# Interface mutations in a minibinder against a Bacteroidota PIN domain-containing protein

The starting design was a 68-residue, three-helix minibinder modelled against a PIN domain-containing protein from Bacteroidota. All structures and binding effects described here were computed, not measured.

Target sequence, possibly one domain of the protein: MNNIIVDSGFWYALYDQRDQYHSEANELAEYLEMGNIVMPFPTLYESINTRFTRRVDWMKEFERLLSLTNVQLIDDAEYKDFALNHSFETTLLFNRPISLVDSVIRAMLDDNNLKIDYLLSFNVGDFIDICQRRNIAIMK

Starting design: MVITKAEFLADAARVLLNSDDPSAPSKMLPVAAALRRLRATTTDPADLDRFDEILELIDEFRRKARRQ

Modelled complex:
Amino acid sequence: MNNIIVDSGFWYALYDQRDQYHSEANELAEYLEMGNIVMPFPTLYESINTRFTRRVDWMKEFERLLSLTNVQLIDDAEYKDFALNHSFETTLLFNRPISLVDSVIRAMLDDNNLKIDYLLSFNVGDFIDICQRRNIAIMK
Amino acid sequence: MVITKAEFLADAARVLLNSDDPSAPSKMLPVAAALRRLRATTTDPADLDRFDEILELIDEFRRKARRQ
């Protein structure tokens, strides 16, 4: 099956009805069962924040999703040094602010060993360059 | 590049059509259902032709799996 990275913004959009991308996230949610979901562990720090944890219904559904056999969490240990340097370089030298979590995602997209086919993200601008270079399609 | 739902579903179907995974026929069911739902709301004749092409391949794949 295809390998899909999902960024943290998608999960928040899926569960929070007030999110500007809520409708789009709902339309895409059924497709998540049709691929292997690769979740960079650092995206969980952004998704399961204090506001998210106050919604027991959101937490129950996310826990169920993380237990699915087509979902795997990927540790970022081997990407940390690159991601940190990347975030500073793009922000300070190239005037392109890229967060540390997004720099981890970019490193994983660039990793031939992960063989990523798709990125699910509403933040196309932060990823379109690496995705085009690696022939990774962006779902939004 | 930004991909449409139709393009994602068609690619998902093609991956299963070419898979040696014994569970590929069962994994095709939700893909086929999603393609049919998306086709049902489509009016562009070119898009309808693309849906019908992949759905026919899926139907033949499923007929072959039932005979085995």

The binder's N-terminal loop formed backbone hydrogen bonds with target I138. From helix 1, F8 and L9 lay against a hydrophobic patch around target Y31 and M34, while D11 hydrogen-bonded to target N2 and Y118. Helix 2 reached target M1 and M34. Binder K5 and R37 formed salt bridges with target E27 and E30, respectively.

Each mutant was made from, and compared with, the best design so far, called the working design.

## F8L + L9M + V15I + L16K

In helix 1, F8 contacted target I4, Y31, M34, Y118 and M139, and L9 shared Y31 and M34. Binder V15 grazed target M1 and N2, and L16 had no stable contact. The mutant ranked far worse and could not be placed reliably on the target. Leucine may have underfilled the space of the F8 ring, although that mutation was not isolated.

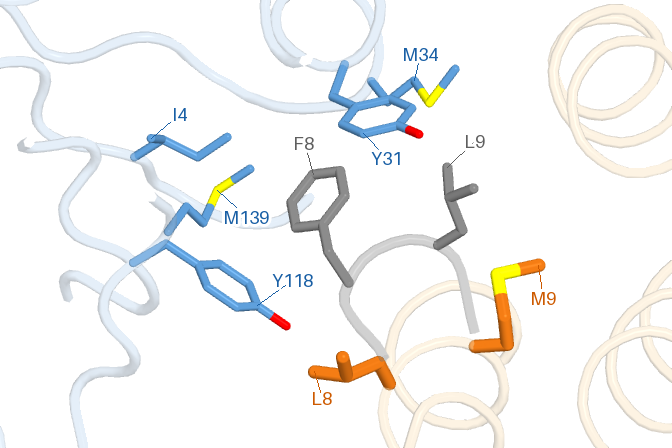
F8L + L9M overlaid on the earlier pose, with old side chains gray, new ones orange and target I4, Y31, M34, Y118 and M139 blue. These views use one predicted model apiece and draw its polar contacts as dashes; the discussion ignores those that don't recur across predictions.

## I3P + A65E

Loop residue I3 lay against target Y118, A137 and M139 and hydrogen-bonded to the I138 backbone, while A65 in helix 3 had no target partner. The predicted loss was large, and no dependable binding mode emerged. Proline lacks an amide hydrogen and restricts the backbone, so it plausibly disrupted the loop's pairing.

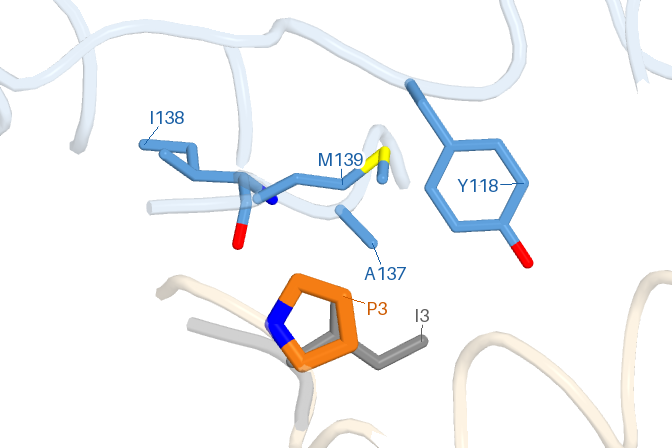
I3P overlaid on the earlier pose, beside target Y118, A137, I138 and M139.

## K5I + L9M

In helix 1, K5 paired with target E27 and leaned on Y31, while L9 touched target Y31 and M34. This mutant came out far behind in the prediction, with an uncertain placement. Isoleucine cannot form a salt bridge, but L9M may also have contributed.

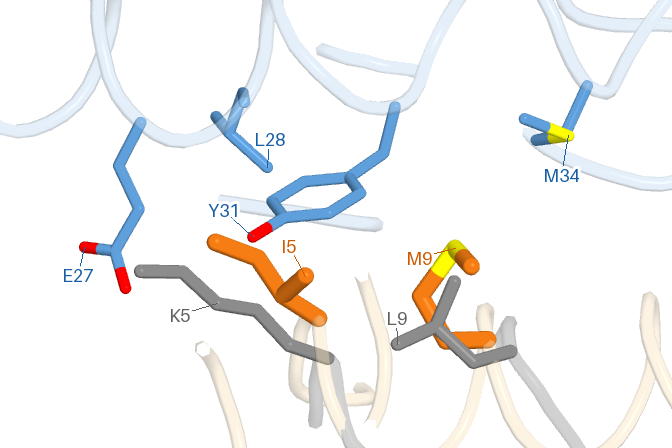
K5I + L9M near target E27, L28, Y31 and M34.

## V2M + L9M

Loop residue V2 rested on target V124 and K140, and L9 on target Y31 and M34. The predicted effect was strongly negative, leaving no reliable complex. L9M was common to three large losses, which cast suspicion on it without isolating it.

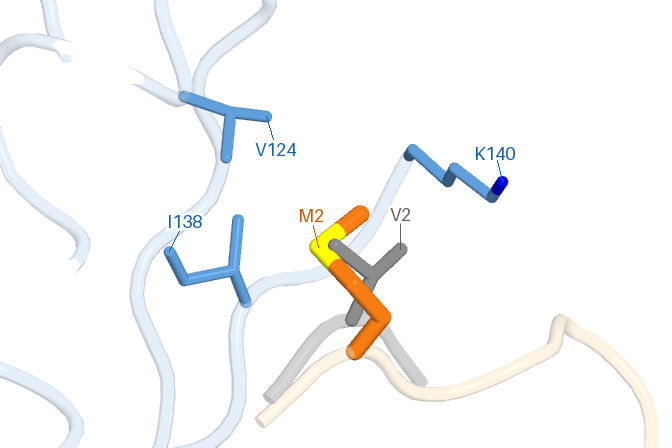
V2M near target V124, I138 and K140.

## K27R + A34Y

In helix 2, K27 contacted target M1, and A34 skimmed target E30, Y31 and M34. The pair ranked far worse. Its position on the target was unresolved, perhaps because tyrosine was too bulky for the gap at position 34.

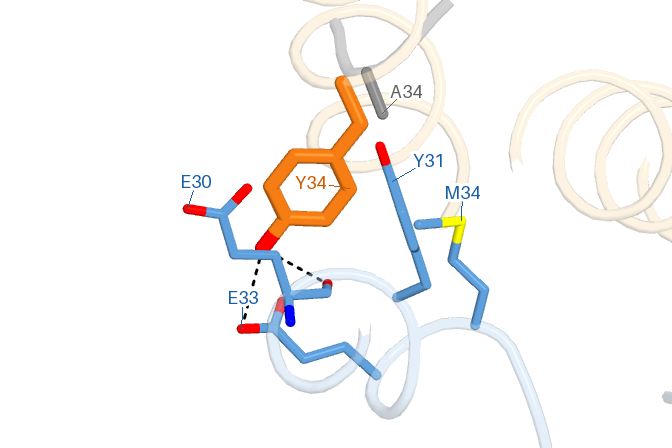
A34Y near target E30, Y31, E33 and M34.

## F8P + R37K

F8 occupied the target's hydrophobic patch, and R37 in helix 2 paired with target E30. A large predicted loss followed, so the starting design remained the working design. No trustworthy pose was found. Proline both removed the aromatic ring and probably distorted helix 1.

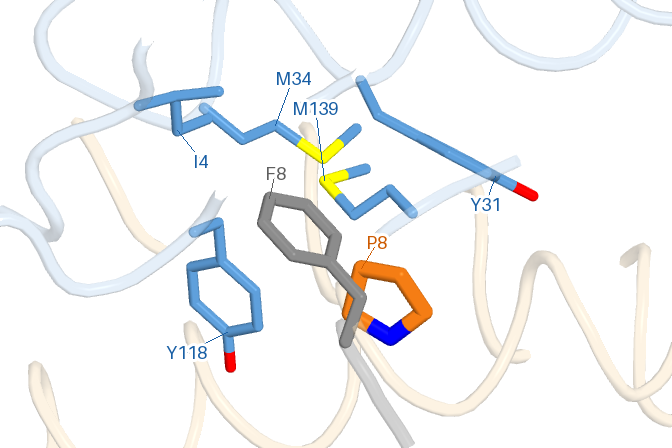
F8P overlaid on the earlier pose, among target I4, Y31, M34, Y118 and M139.

## M1K + A33R

Binder M1 hydrogen-bonded through its backbone to target I138, and A33 in helix 2 had no stable contact. The mutant ranked better and became the working design. K1 kept the backbone bond and R33 found no lasting partner, so the contacts did not explain the gain.

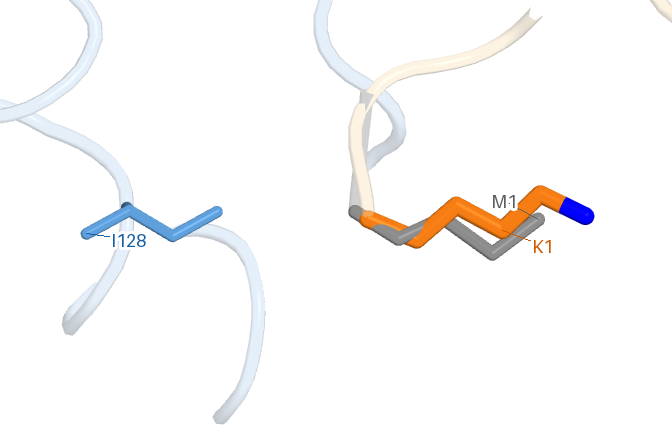
M1K near target I128.

## V2F + V15L + K27R + R37L

V2 contacted target V124 and K140, V15 grazed target M1 and N2, K27 touched target M1, and R37 paired with target E30. The mutant came out far behind in the prediction. L15 settled against target M1 and N2, but F2 and L37 disengaged and R27 only brushed M1. The binder shifted, gaining contacts elsewhere but losing the bond from K1 to target I138. A disturbed loop and the missing salt bridge probably outweighed the additions.

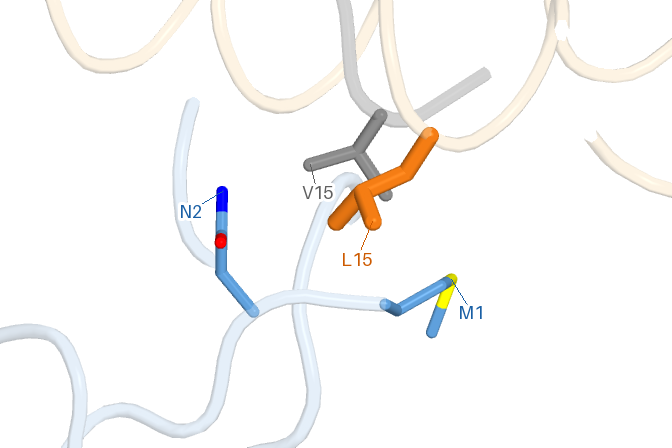
V15L near target M1 and N2.

## I3V + K27F + P30A + R67A

I3 lay along target Y118 and A137 to M139. In helix 2, K27 touched only target M1, and P30 grazed target E30 and M34. R67 in helix 3 had no partner. The predicted effect was positive, and all four mutations were carried forward.

V3 preserved the loop's contacts, while F27 spread across target M1, E33, M34, G35 and N70. A30 met target E33 and M34, and binder D21 reached target M1. The ring's broad coverage was a plausible cause, though removing a helical proline may also have helped.

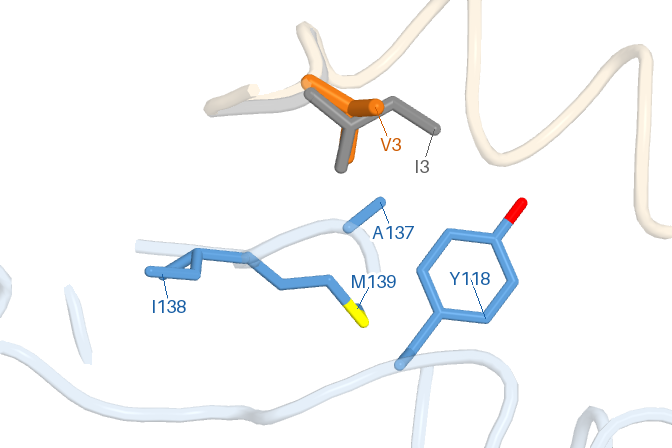
I3V beside target Y118, A137, I138 and M139.

## S23L + R37K

In helix 2, S23 made no lasting contact and R37 paired with target E30. This mutant came out ahead in the prediction and became the working design. K37 retained the salt bridge, L23 lightly touched target T69 and N70, and binder A34 settled on target Y31. Either mutation could have produced the gain. The tolerance of lysine here pointed to proline as the problem in F8P + R37K.

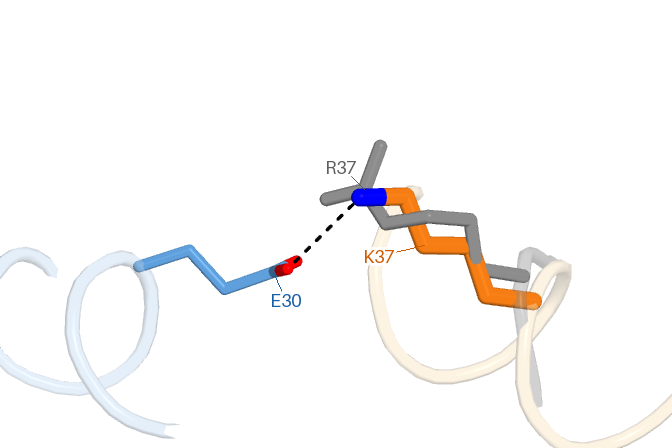
R37K beside target E30.

## A10L + D11G

In helix 1, A10 had no target partner, whereas D11 hydrogen-bonded to target N2 and Y118. The mutant ranked worse. L10 made no stable contact and G11 only grazed target Y118. Binder L16 reached target M1, but A34 left target Y31. The lost hydrogen bonds and glycine's low helix propensity were likely causes.

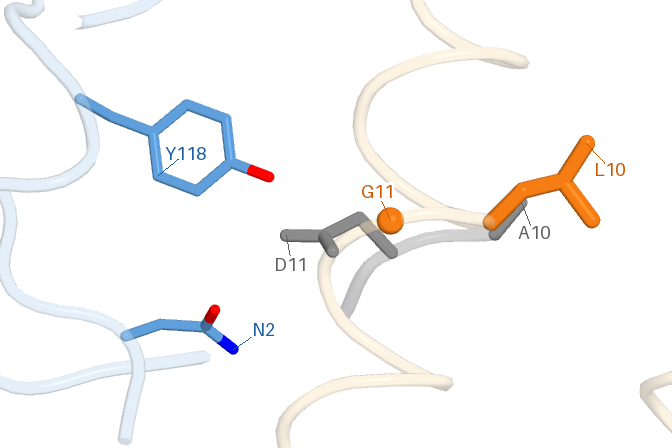
A10L + D11G near target N2 and Y118.

## V15A + F27M

V15 by now rested on target M1 and N2, and F27 covered target M1, E33 to G35, and N70. The ranking was essentially unchanged, and the working design was retained. A15 lost target N2 but gained a backbone hydrogen bond to target M1, and M27 kept all the ring's partners except E33. A large, flexible hydrophobic residue apparently could stand in for phenylalanine, at least alongside V15A.

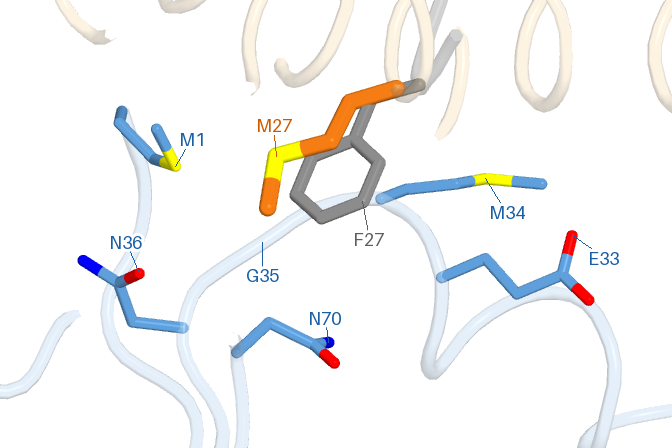
F27M among target M1, E33, M34, G35 and N70.

## A30P + K37M

A30 contacted target M34, and K37 paired with target E30. The result was a large predicted loss. P30 touched target E33 and M34, but M37 had no partner, and binder V15, D21 and F27 lost contacts. The missing salt bridge was a likely cause, possibly compounded by returning proline to helix 2.

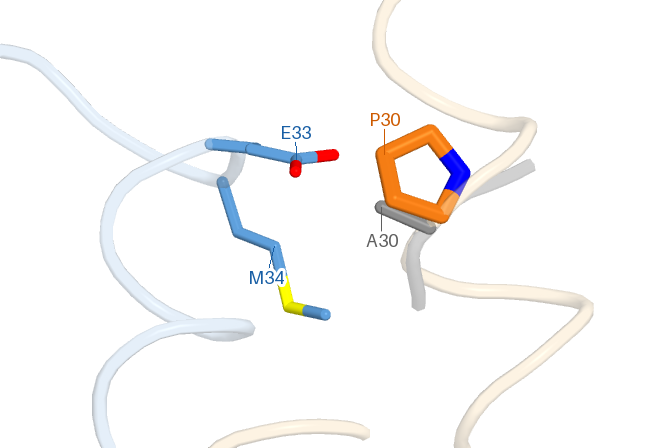
A30P near target E33 and M34.

## A12V + F27H

A12 in helix 1 grazed target N2, while F27 spanned the surface around target M1, M34 and N70. The mutant ranked far worse. V12 reached target M34, but H27 kept only a glancing contact with target M1, and binder V15 and D21 lost their contacts. The more polar histidine may have suited this surface poorly, or valine may have crowded the interface.

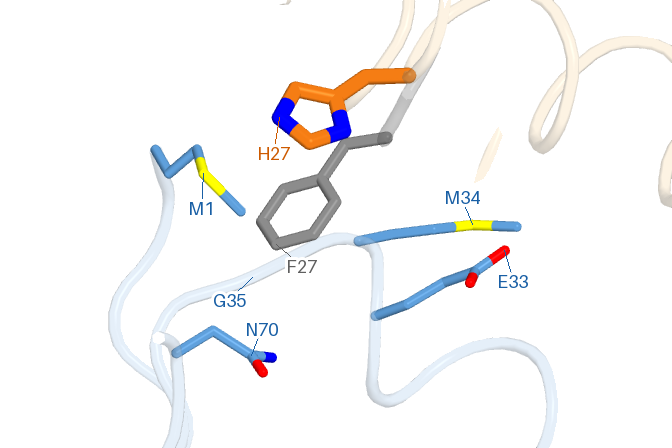
F27H near target M1, E33, M34, G35 and N70.

## K5Q + F8M + L9W + D11W

K5 paired with target E27, F8 and L9 covered the hydrophobic patch, and D11 bonded to target N2 and Y118. The predicted effect was strongly negative, with no well-defined pose. Replacing both charged residues while adding two bulky tryptophans probably spoiled the fit of helix 1.

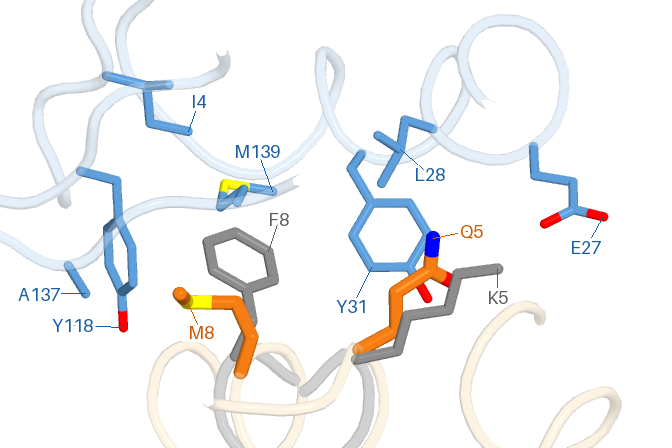
K5Q + F8M overlaid on the earlier pose, near target I4, E27, Y31, Y118 and M139.

## F8G + F27L + V31I + A34L

F8, F27 and V31 all converged on target M34, and A34 touched target Y31. The mutant fell far behind in the prediction and had no reliable placement. Removing the F8 side chain was the likeliest cause, although the helix 2 mutations could not be judged separately.

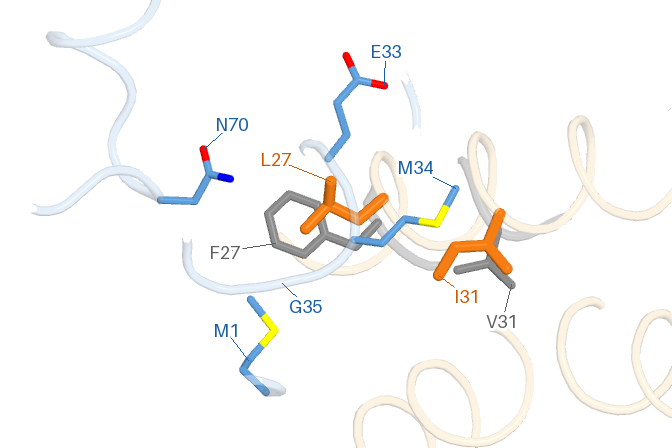
F27L + V31I overlaid on the earlier pose, near target M1, E33, M34, G35 and N70.

## V2S + K5R + A34Q + K37Q

V2 rested on target V124 and K140, and A34 on target Y31, while K5 and K37 paired with target E27 and E30. This combination ranked far worse. R5 kept its salt bridge, and Q34 contacted target E30, Y31 and M34. However, S2 only brushed target I138 and K140, and Q37 had no partner, which suggested that the loss arose at those two positions.

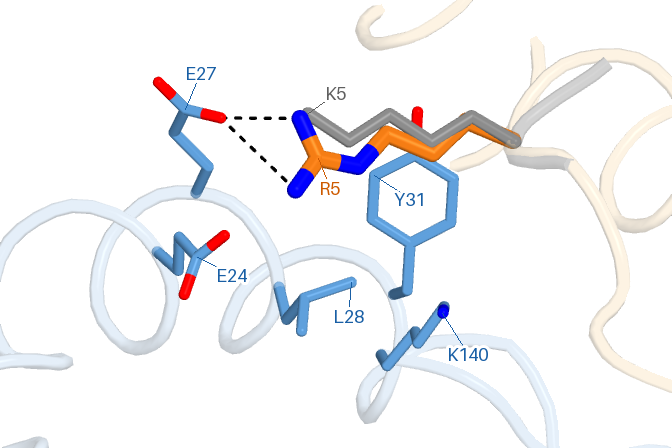
K5R near target E24, E27, L28, Y31 and K140.

## Final design: M1K + I3V + S23L + K27F + P30A + A33R + R37K + R67A

The working design reached with S23L + R37K was the best overall. It ranked far better than the starting design, and its interface was predicted with confidence.

Final sequence: KVVTKAEFLADAARVLLNSDDPLAPSFMLAVARALRKLRATTTDPADLDRFDEILELIDEFRRKARAQ

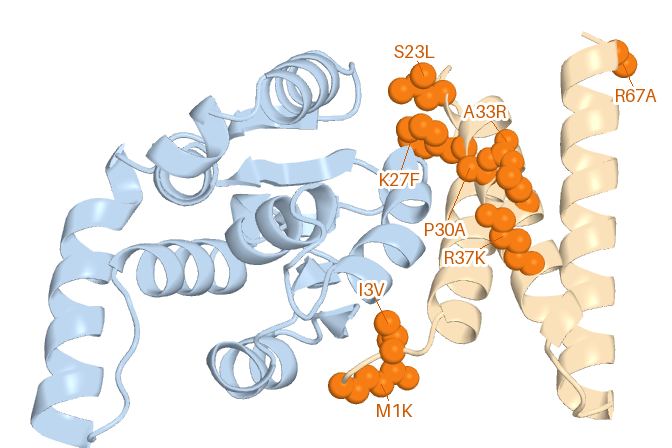
The final complex, with the target pale blue, the binder pale orange and mutated side chains as orange spheres.

## What the predictions favored

Because mutations always came in groups, the preferences at single positions are inferences. The predictions favored hydrophobic coverage around target Y31, M34 and Y118, supplied by binder F8, L9 and V31, with alanines at 30 and 34. A large nonpolar residue at binder position 27, phenylalanine or possibly methionine, extended that coverage toward target N70. The N-terminal loop fared best with valines at 2 and 3 and its backbone paired to target I138.

Around this core, the favored designs kept D11 for hydrogen bonds to target N2 and Y118, and positive side chains at 5 and 37 facing target E27 and E30. Mutations to avoid, judging by the mutants with predicted losses, included replacing binder V2, F8, L9 or D11, neutralizing position 5 or 37, placing histidine at 27 or a larger residue at 34, and introducing proline into the paired loop or the interface helices.